Designing a minibinder against profilin

The target is profilin, a small actin-binding protein. The site lies mainly on helices near the two ends of its chain, along with neighboring loops.

Target sequence: MSWQTYVDSNLLGTGKISRAAILGQQGGVWATSAGYNLSTDEQAAILKTFSDPSQAQANGIRAAGQKFFTLTANDRSVYGKKQADGIILVKTTQSVLVAEYAHPTVPGDATKIVEELADYLISVGY

The binder has 63 residues and two helices. Starting sequence: QHHHEESSEERRRRLLFLIRMLINAIKDFIEAVRNGTSPAELAKMLREIIKRVEQIIEVLKQQ

Co-folded model of the target and the binder:
């Protein structure tokens, strides 16, 4: 299964995730949904969140020119909100999953999808 | 990083992940019917369910 298939089918294809990307922890965009362009500064800040979650708490999460207020942040997962829309960052062994959801998606439905994909990728070494 | 061959344990984990995705899609469909979701949206959800079954079949074919 390709990295783009994880984004297109297992994230977007659920109907719960509006935009998504998979970032390598050593850099690089392994896959991203159509039109979803994370700048290099945004990618670096997203990756840094997992080594310094207090920065995400203080500064929020920036993705594709939008800013989300951080609700929770730890060494595995960072959840942010922008009104009724949200962003989910989850670290795996070698990657970071980046997923946005939009109203009327229930935040818990979106987080469950992303966390389940992360668990699977971890289980197979990614 | 990985060899060309998927181990039996990795295949089992991929199948379990895909089955979980299928179950979640079916649960979403049931809730949507209960909430009076439009026929067009229900059809879209059924296409998702079919996609999950196709993913499972594809894993089973890789032996």
């Amino acid at each position: 299964m390709s990295w783009q298939t994880y984004v297109d089918s297992n994230l977007l294809g659920t109907g719960k995730i509006s935009r998504a990307a998979i970032l390598g922890q050593q850099g690089g965009v392994w896959a991203t949904s159509a039109g979803y362009n994370l700048s290099t500064d945004e990618q670096a800040a997203i990756l840094k969140t997992f080594s310094d979650p207090s920065q995400a708490q203080a500064n929020g999460i920036r993705a594709a020119g939008q800013k989300f207020f951080t609700l929770t942040a730890n060494d595995r997962s960072v959840y942010g909100k922008k009104q009724a829309d949200g962003i989910i960052l989850v670290k795996t062994t070698q990657s970071v999953l980046v997923a946005e959801y939009a109203h009327p998606t229930v935040p818990g439905d979106a987080t469950k999808i992303v966390e389940e994909l992360a668990d699977y990728l971890i289980s197979v070494g990614y | 990083q990985h060899h060309h061959e998927e181990s039996s344990e990795e295949r089992r984990r991929r199948l379990l992940f895909l089955i979980r995705m299928l179950i979640n899609a079916i649960k979403d469909f049931i809730e949507a019917v209960r909430n009076g979701t439009s026929p067009a949206e229900l059809a879209k959800m059924l296409r998702e369910i079919i996609k999950r079954v196709e993913q499972i079949i594809e894993v089973l074919k890789q032996q």

Nothing here is measured; structures and outcomes alike are computed. Each round makes two swaps in the incumbent, the best design so far. Residues belong to the binder unless assigned to the target.

Round 1. The starting design has no reliable pose, so its contacts are unknown. Does predicted binding survive p.His2Leu in the opening loop and p.Gln55Tyr in helix 2 intact?

Result: No, it weakens, and both swaps are dropped. The variant cannot be placed reliably either, so contacts offer no explanation.

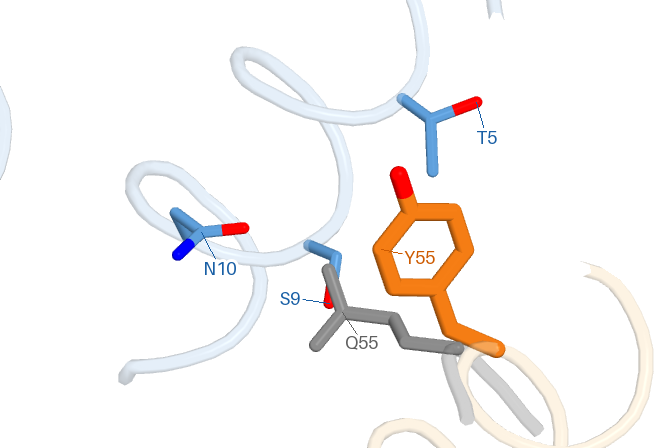
Binder p.Gln55Tyr with target Thr5, Ser9 and Asn10; close-ups show the old side chain gray, the new one orange and target residues blue. Here and below, any dashes link polar atoms that lie close in one sampled model; some don't hold up in repeat predictions, and the text doesn't count them.

Round 2. Do p.Gln1Ser in the opening loop and p.Gln55Arg in helix 2, neither replacing a known contact, push predicted affinity up or down?

Result: Down. The pose stays uncertain, leaving the cause open, and the starting design remains.

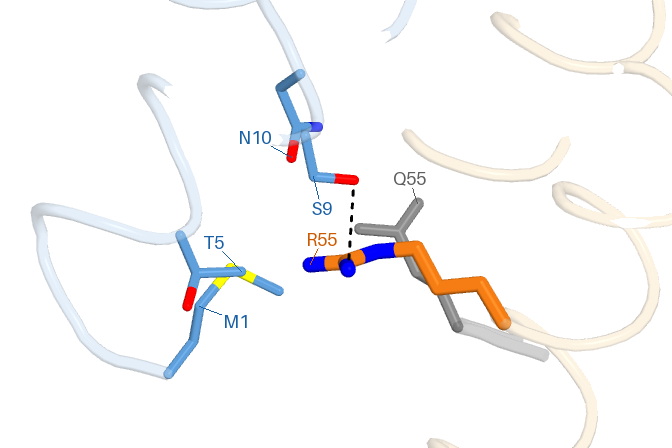
Binder p.Gln55Arg with target Met1, Thr5, Ser9 and Asn10.

Round 3. Still without contacts to go on, might you tell me whether p.Asp28Glu in helix 1 and p.Arg52Asn in helix 2 make a weaker predicted binder?

Result: Yes, a weaker one. The rejected pair lengthens an acid and removes a positive charge, but no dependable pose shows which matters.

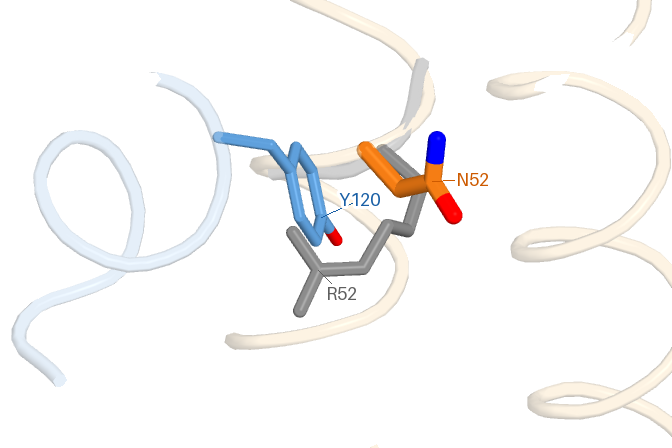
Binder p.Arg52Asn with target Tyr120.

Round 4. Loop residue His2 and helix residue Asp28 have no established partners. Would a variant with p.His2Val and p.Asp28Glu be preferred over the incumbent?

Result: No, the incumbent is predicted to bind better. Glu28 has now appeared in two losing pairs, but never alone or in a trustworthy pose.

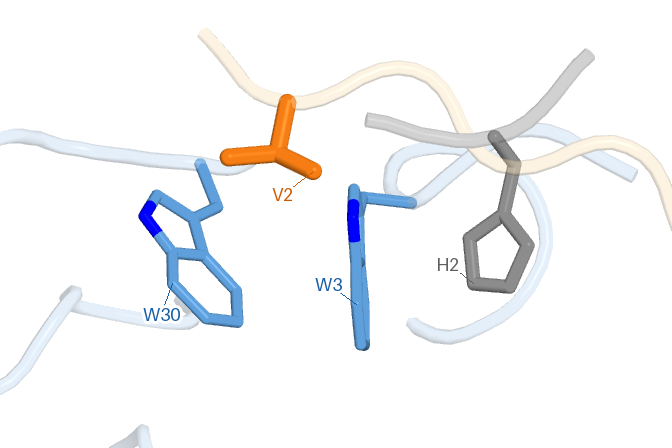
Binder p.His2Val with target Trp3 and Trp30.

Round 5. Does predicted binding survive p.Arg13Lys in helix 1 and p.Lys51Gly in helix 2, again at positions without known contacts?

Result: Yes, and it improves greatly, giving a new incumbent with a well-defined pose. Lys13 hydrogen-bonds to the backbone of target Ser123 and rests against target Ser123 and Val124. Gly51 makes no lasting contact. Lysine may fit this helix end better than arginine, or losing the Lys51 side chain may help indirectly; the two effects cannot be separated.

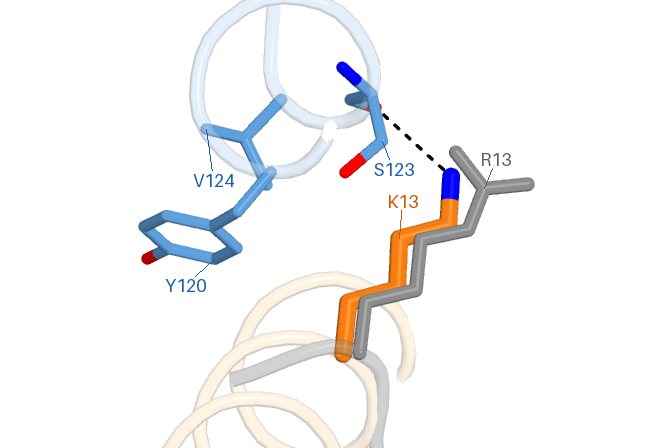
Binder p.Arg13Lys with target Tyr120, Ser123 and Val124.

Round 6. Lys13 holds target Ser123 and Val124, while Glu48 in helix 2 lies against target Gly13 and Thr14. Do p.Lys13Asp and p.Glu48Arg push predicted affinity up or down?

Result: Far down, and the pose becomes uncertain, so neither is kept. Aspartate is short and cannot donate lysine's hydrogen bond, while arginine may crowd the target. Either could explain the loss.

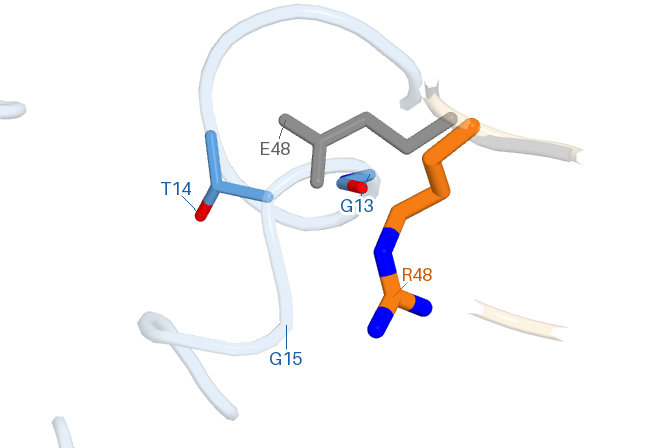
Binder p.Glu48Arg with target Gly13, Thr14 and Gly15.

Round 7. Gln1 touches target Trp30 and makes a backbone hydrogen bond to target Tyr126; Leu18 in helix 1 grazes target Asn10. Would you say p.Gln1Glu and p.Leu18Lys make a weaker binder?

Result: Yes, a much weaker one in the prediction, with no settled pose. Placing a charge where leucine sat near the interface may be costly, though Glu1 could contribute. The incumbent stays.

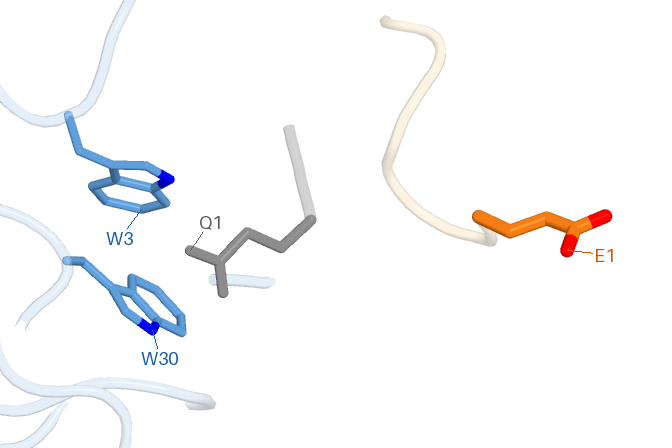
Binder p.Gln1Glu with target Trp3 and Trp30.

Round 8. Gln1 has those same contacts, and Gln55 hydrogen-bonds to target Ser9. Would a variant with p.Gln1Ser and p.Gln55Met be preferred?

Result: No, the incumbent is expected to bind far better, and the variant finds no clear placement. Methionine resembles glutamine in length but lacks its amide, so losing the bond to target Ser9 is one plausible cause.

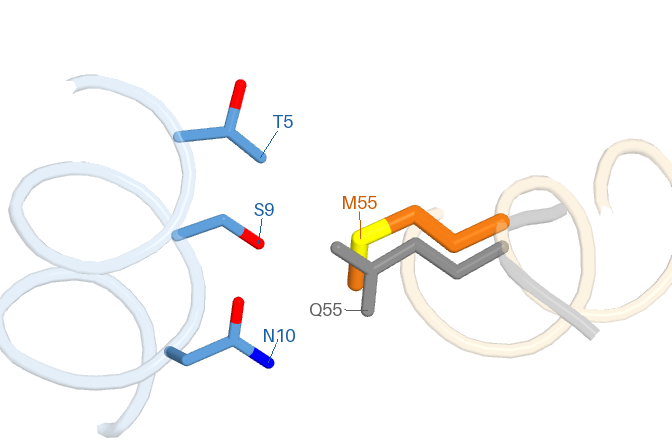
Binder p.Gln55Met with target Thr5, Ser9 and Asn10.

Round 9. Thr37, in the loop between the helices, has no consistent partner, and Glu48 meets target Gly13 and Thr14. Does modelled binding survive p.Thr37Arg and p.Glu48Ala intact?

Result: Yes, and it improves greatly; both swaps carry forward. Ala48 sits against target Thr14, Arg37 makes no steady contact, and Arg14 gains contact with target Met1. A small methyl group may suit this close approach better than a carboxylate that needs water around it, although an indirect benefit from Arg37 remains possible.

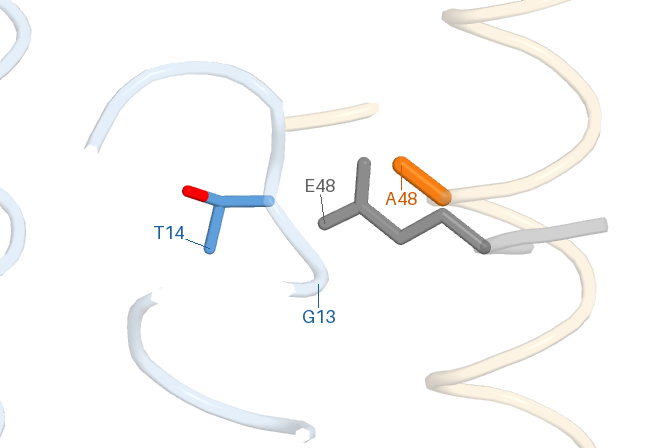
Binder p.Glu48Ala with target Gly13 and Thr14.

Round 10. Ala25 in helix 1 has no lasting target contact, and Lys44 in helix 2 leans on target Gly15. In your opinion, do p.Ala25Phe and p.Lys44Leu move predicted affinity up or down?

Result: Sharply down, with no reliable pose, and the pair is discarded. The phenyl ring may not fit alanine's space, though this round alone cannot assign blame.

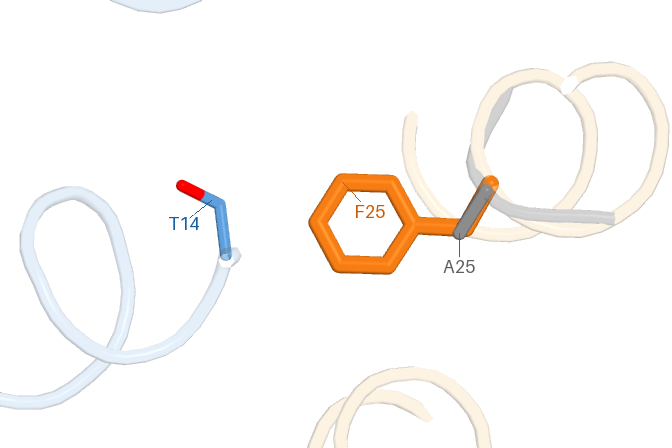
Binder p.Ala25Phe with target Thr14.

Round 11. His2 has no regular partner, and Lys44 still meets target Gly15. Might p.His2Asn with p.Lys44Leu make a weaker predicted binder?

Result: Not weaker, just about equivalent, so the incumbent stays. Neither new residue holds a target contact. The contact made by Lys44 therefore seems dispensable, which points to Phe25 as the likelier problem in round 10.

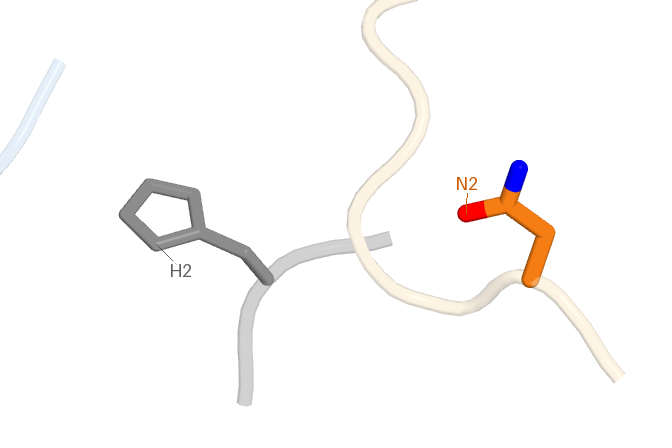
Binder p.His2Asn, with no target residue near enough to draw.

Round 12. In helix 1, Leu18 now rests on target Met1, while Ile19 has no steady target partner. Would a variant with p.Leu18Phe and p.Ile19Thr be preferred?

Result: No, the incumbent is predicted to bind far better, and the variant's placement is uncertain. Phenylalanine may crowd the interface, or the polar, less helix-friendly threonine may unsettle the binder's own fold.

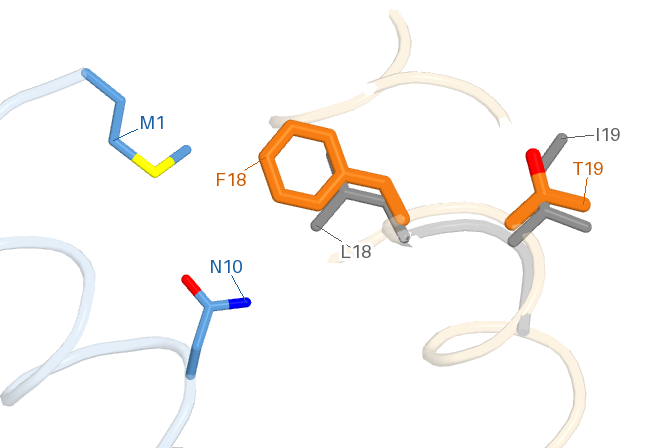
Binder p.Leu18Phe and p.Ile19Thr with target Met1 and Asn10.

Round 13. Gln1 currently has no persistent contact, while Arg52 hydrogen-bonds to both the backbone and side chain of target Ser9. Does predicted binding survive p.Gln1Asn and p.Arg52Leu intact?

Result: No, it weakens, and both are dropped. Asn1 reaches target Trp3, but Leu52 only brushes target Asn10, and Gln55 loses its bond to target Ser9. Leucine's side chain cannot hydrogen-bond, and the loss of this polar network probably outweighs the new loop contact.

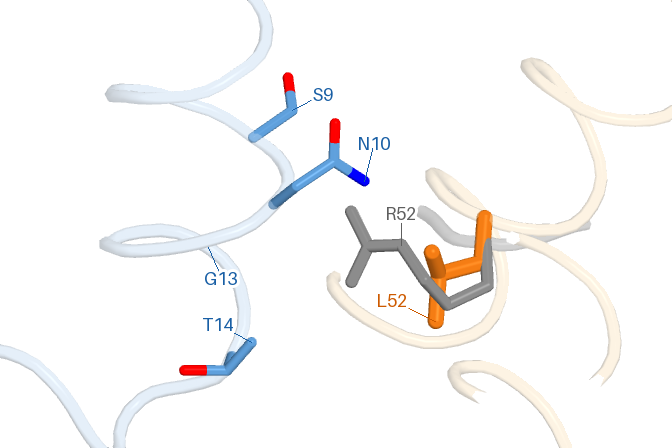
Binder p.Arg52Leu with target Ser9, Asn10, Gly13 and Thr14.

Round 14. His2 lacks a steady partner, and Arg14 in helix 1 lies against target Met1 and Tyr120. Do p.His2Arg and p.Arg14Val push computed affinity up or down?

Result: Far down, leaving no dependable pose, so the incumbent holds. Valine probably cannot cover the surface reached by arginine's long side chain, and it suits helices less well. Arg2 may also contribute.

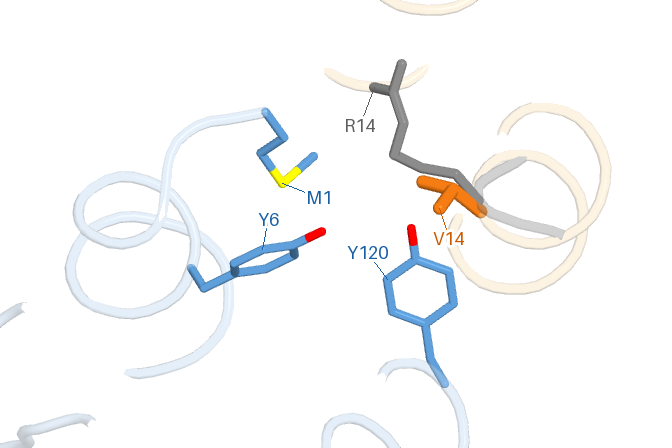
Binder p.Arg14Val with target Met1, Tyr6 and Tyr120.

Round 15. Lys13 bonds to target Ser123, and Arg52 to target Ser9. Could you tell me whether p.Lys13Gln and p.Arg52His make a weaker binder?

Result: Yes, far weaker by prediction, with no clear pose, and neither is kept. Both replacements can hydrogen-bond, but they are shorter and largely uncharged. Polarity alone seems insufficient at one or both positions.

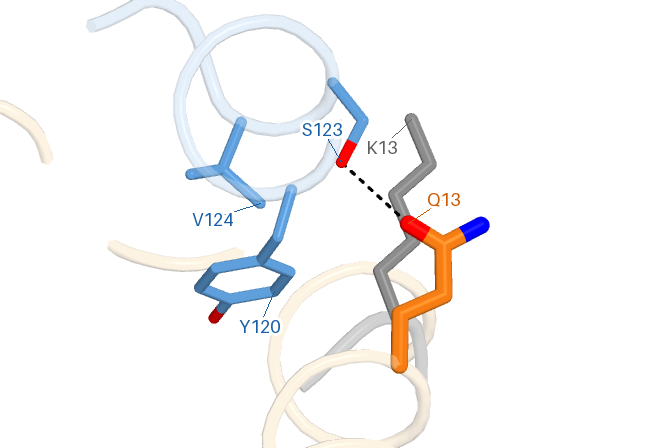
Binder p.Lys13Gln with target Tyr120, Ser123 and Val124.

Round 16. Met21 in helix 1 touches target Asn10, and Gln55 hydrogen-bonds to target Ser9 and Asn10. Would a variant with p.Met21Arg and p.Gln55Tyr be preferred?

Result: No, the incumbent has far better modelled binding, and the variant cannot be placed with confidence. Both swaps add bulk around target Asn10, and may bury a charge or disrupt the bonds made by glutamine.

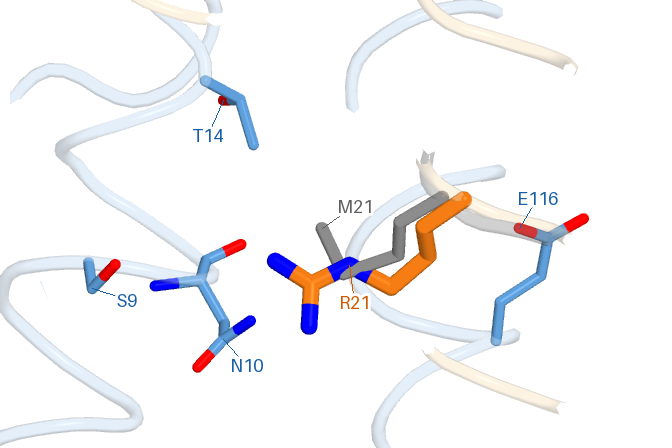
Binder p.Met21Arg with target Ser9, Asn10, Thr14 and Glu116.

Round 17. Neither His2 nor His3 in the opening loop keeps contact with the target. Does predicted binding survive p.His2Trp and p.His3Phe intact?

Result: Yes, and it improves, making this the incumbent. Phe3 nestles against target Met1, Ser2, Trp3, Tyr6 and Tyr126, while Trp2 only skims target Trp3 and Tyr126. His4 now touches and hydrogen-bonds to target Tyr126. A nonpolar ring suits this aromatic patch, so Phe3 seems the likelier contributor, though it is never tested alone.

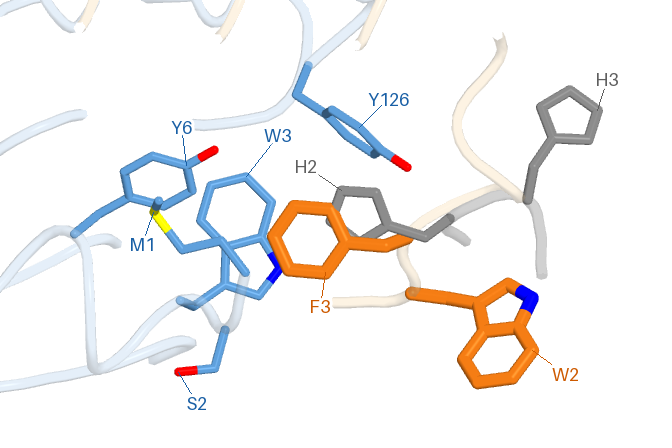
Binder p.His3Phe and p.His2Trp with target Met1, Ser2, Trp3, Tyr6 and Tyr126.

Round 18. Loop residue Glu6 grazes target Tyr120, and Ala48 sits against target Thr14. Do p.Glu6Gln and p.Ala48Pro send expected affinity up or down?

Result: Down, so both are dropped. Pro48 still meets target Thr14, but Gln6 has no lasting contact and His4 loses its hydrogen bond and packing with target Tyr126. Asp28 also leaves the like-charged target Asp109, apparently too little compensation. Proline may distort helix 2 and shift the binder, though Gln6 cannot be excluded.

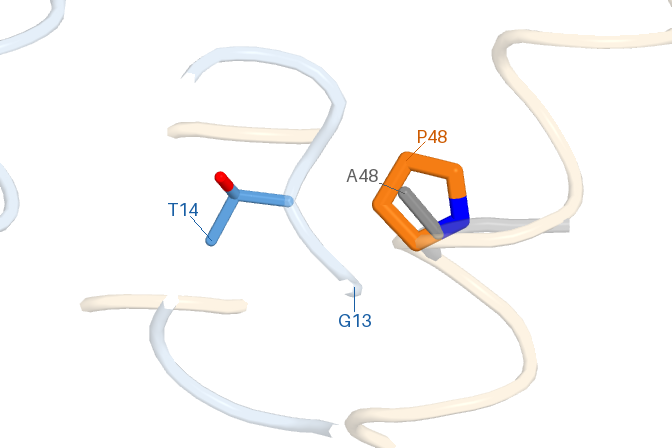
Binder p.Ala48Pro with target Gly13 and Thr14.

Round 19. In helix 1, Glu10 touches target Val124, and Arg14 covers target Met1 and Tyr120. Might p.Glu10Trp and p.Arg14Ile make a weaker predicted binder?

Result: Yes, much weaker, with no secure pose, and the pair is rejected. As in round 14, a shorter, branched residue replaces Arg14, suggesting that reach or charge matters there. The bulky Trp10 could also interfere.

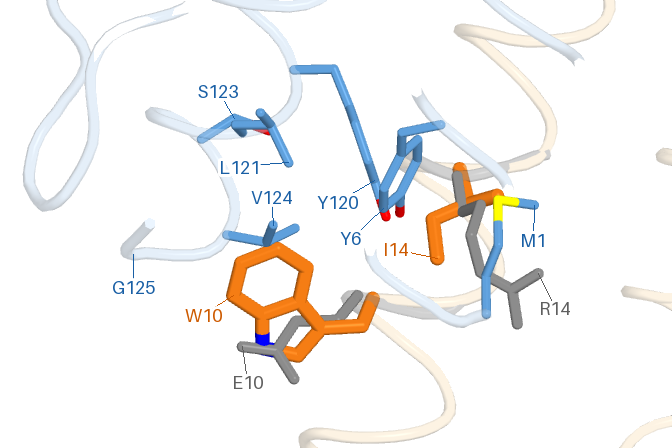
Binder p.Glu10Trp and p.Arg14Ile with target Met1, Tyr6, Tyr120, Val124 and neighbors.

The best design overall comes from round 17 and is predicted to bind far better than the start. It carries p.His2Trp, p.His3Phe, p.Arg13Lys, p.Thr37Arg, p.Glu48Ala and p.Lys51Gly.

Final sequence: QWFHEESSEERRKRLLFLIRMLINAIKDFIEAVRNGRSPAELAKMLRAIIGRVEQIIEVLKQQ

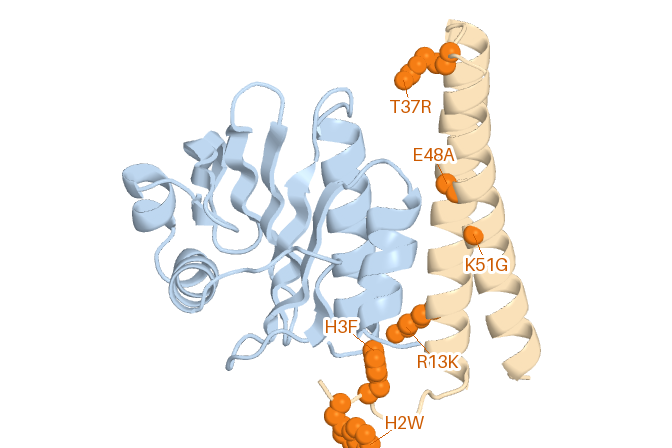
The final complex, with the target pale blue, the binder pale orange and side chains that differ from the start as orange spheres.

The predictions favor an aromatic ring at binder position 3, set against target Trp3, Tyr6 and Tyr126, with His4 hydrogen-bonding alongside. In helix 1 they favor long, positive side chains: Lys13 for the backbone of target Ser123, and Arg14 for target Met1 and Tyr120. Flexible nonpolar Leu18 and Met21 also appear worth keeping. In the final model, Phe17 lies on target Glu116, Leu117 and Tyr120, Asn24 bonds to target Lys112 and Glu116, and Asp28 forms a salt bridge with target Lys16, though no swap tests these contacts in a defined pose.

In helix 2, the predictions favor a small alanine at position 48 against target Thr14, and long hydrogen-bonding side chains, Arg52 and Gln55, around target Ser9 and Asn10. Because all swaps come in pairs, each preference is an inference. On that evidence, avoid shortening positions 13, 14 or 52, removing the amide at 55, adding bulk at 25, introducing charge or bulk at 18 or 21, and placing proline at 48.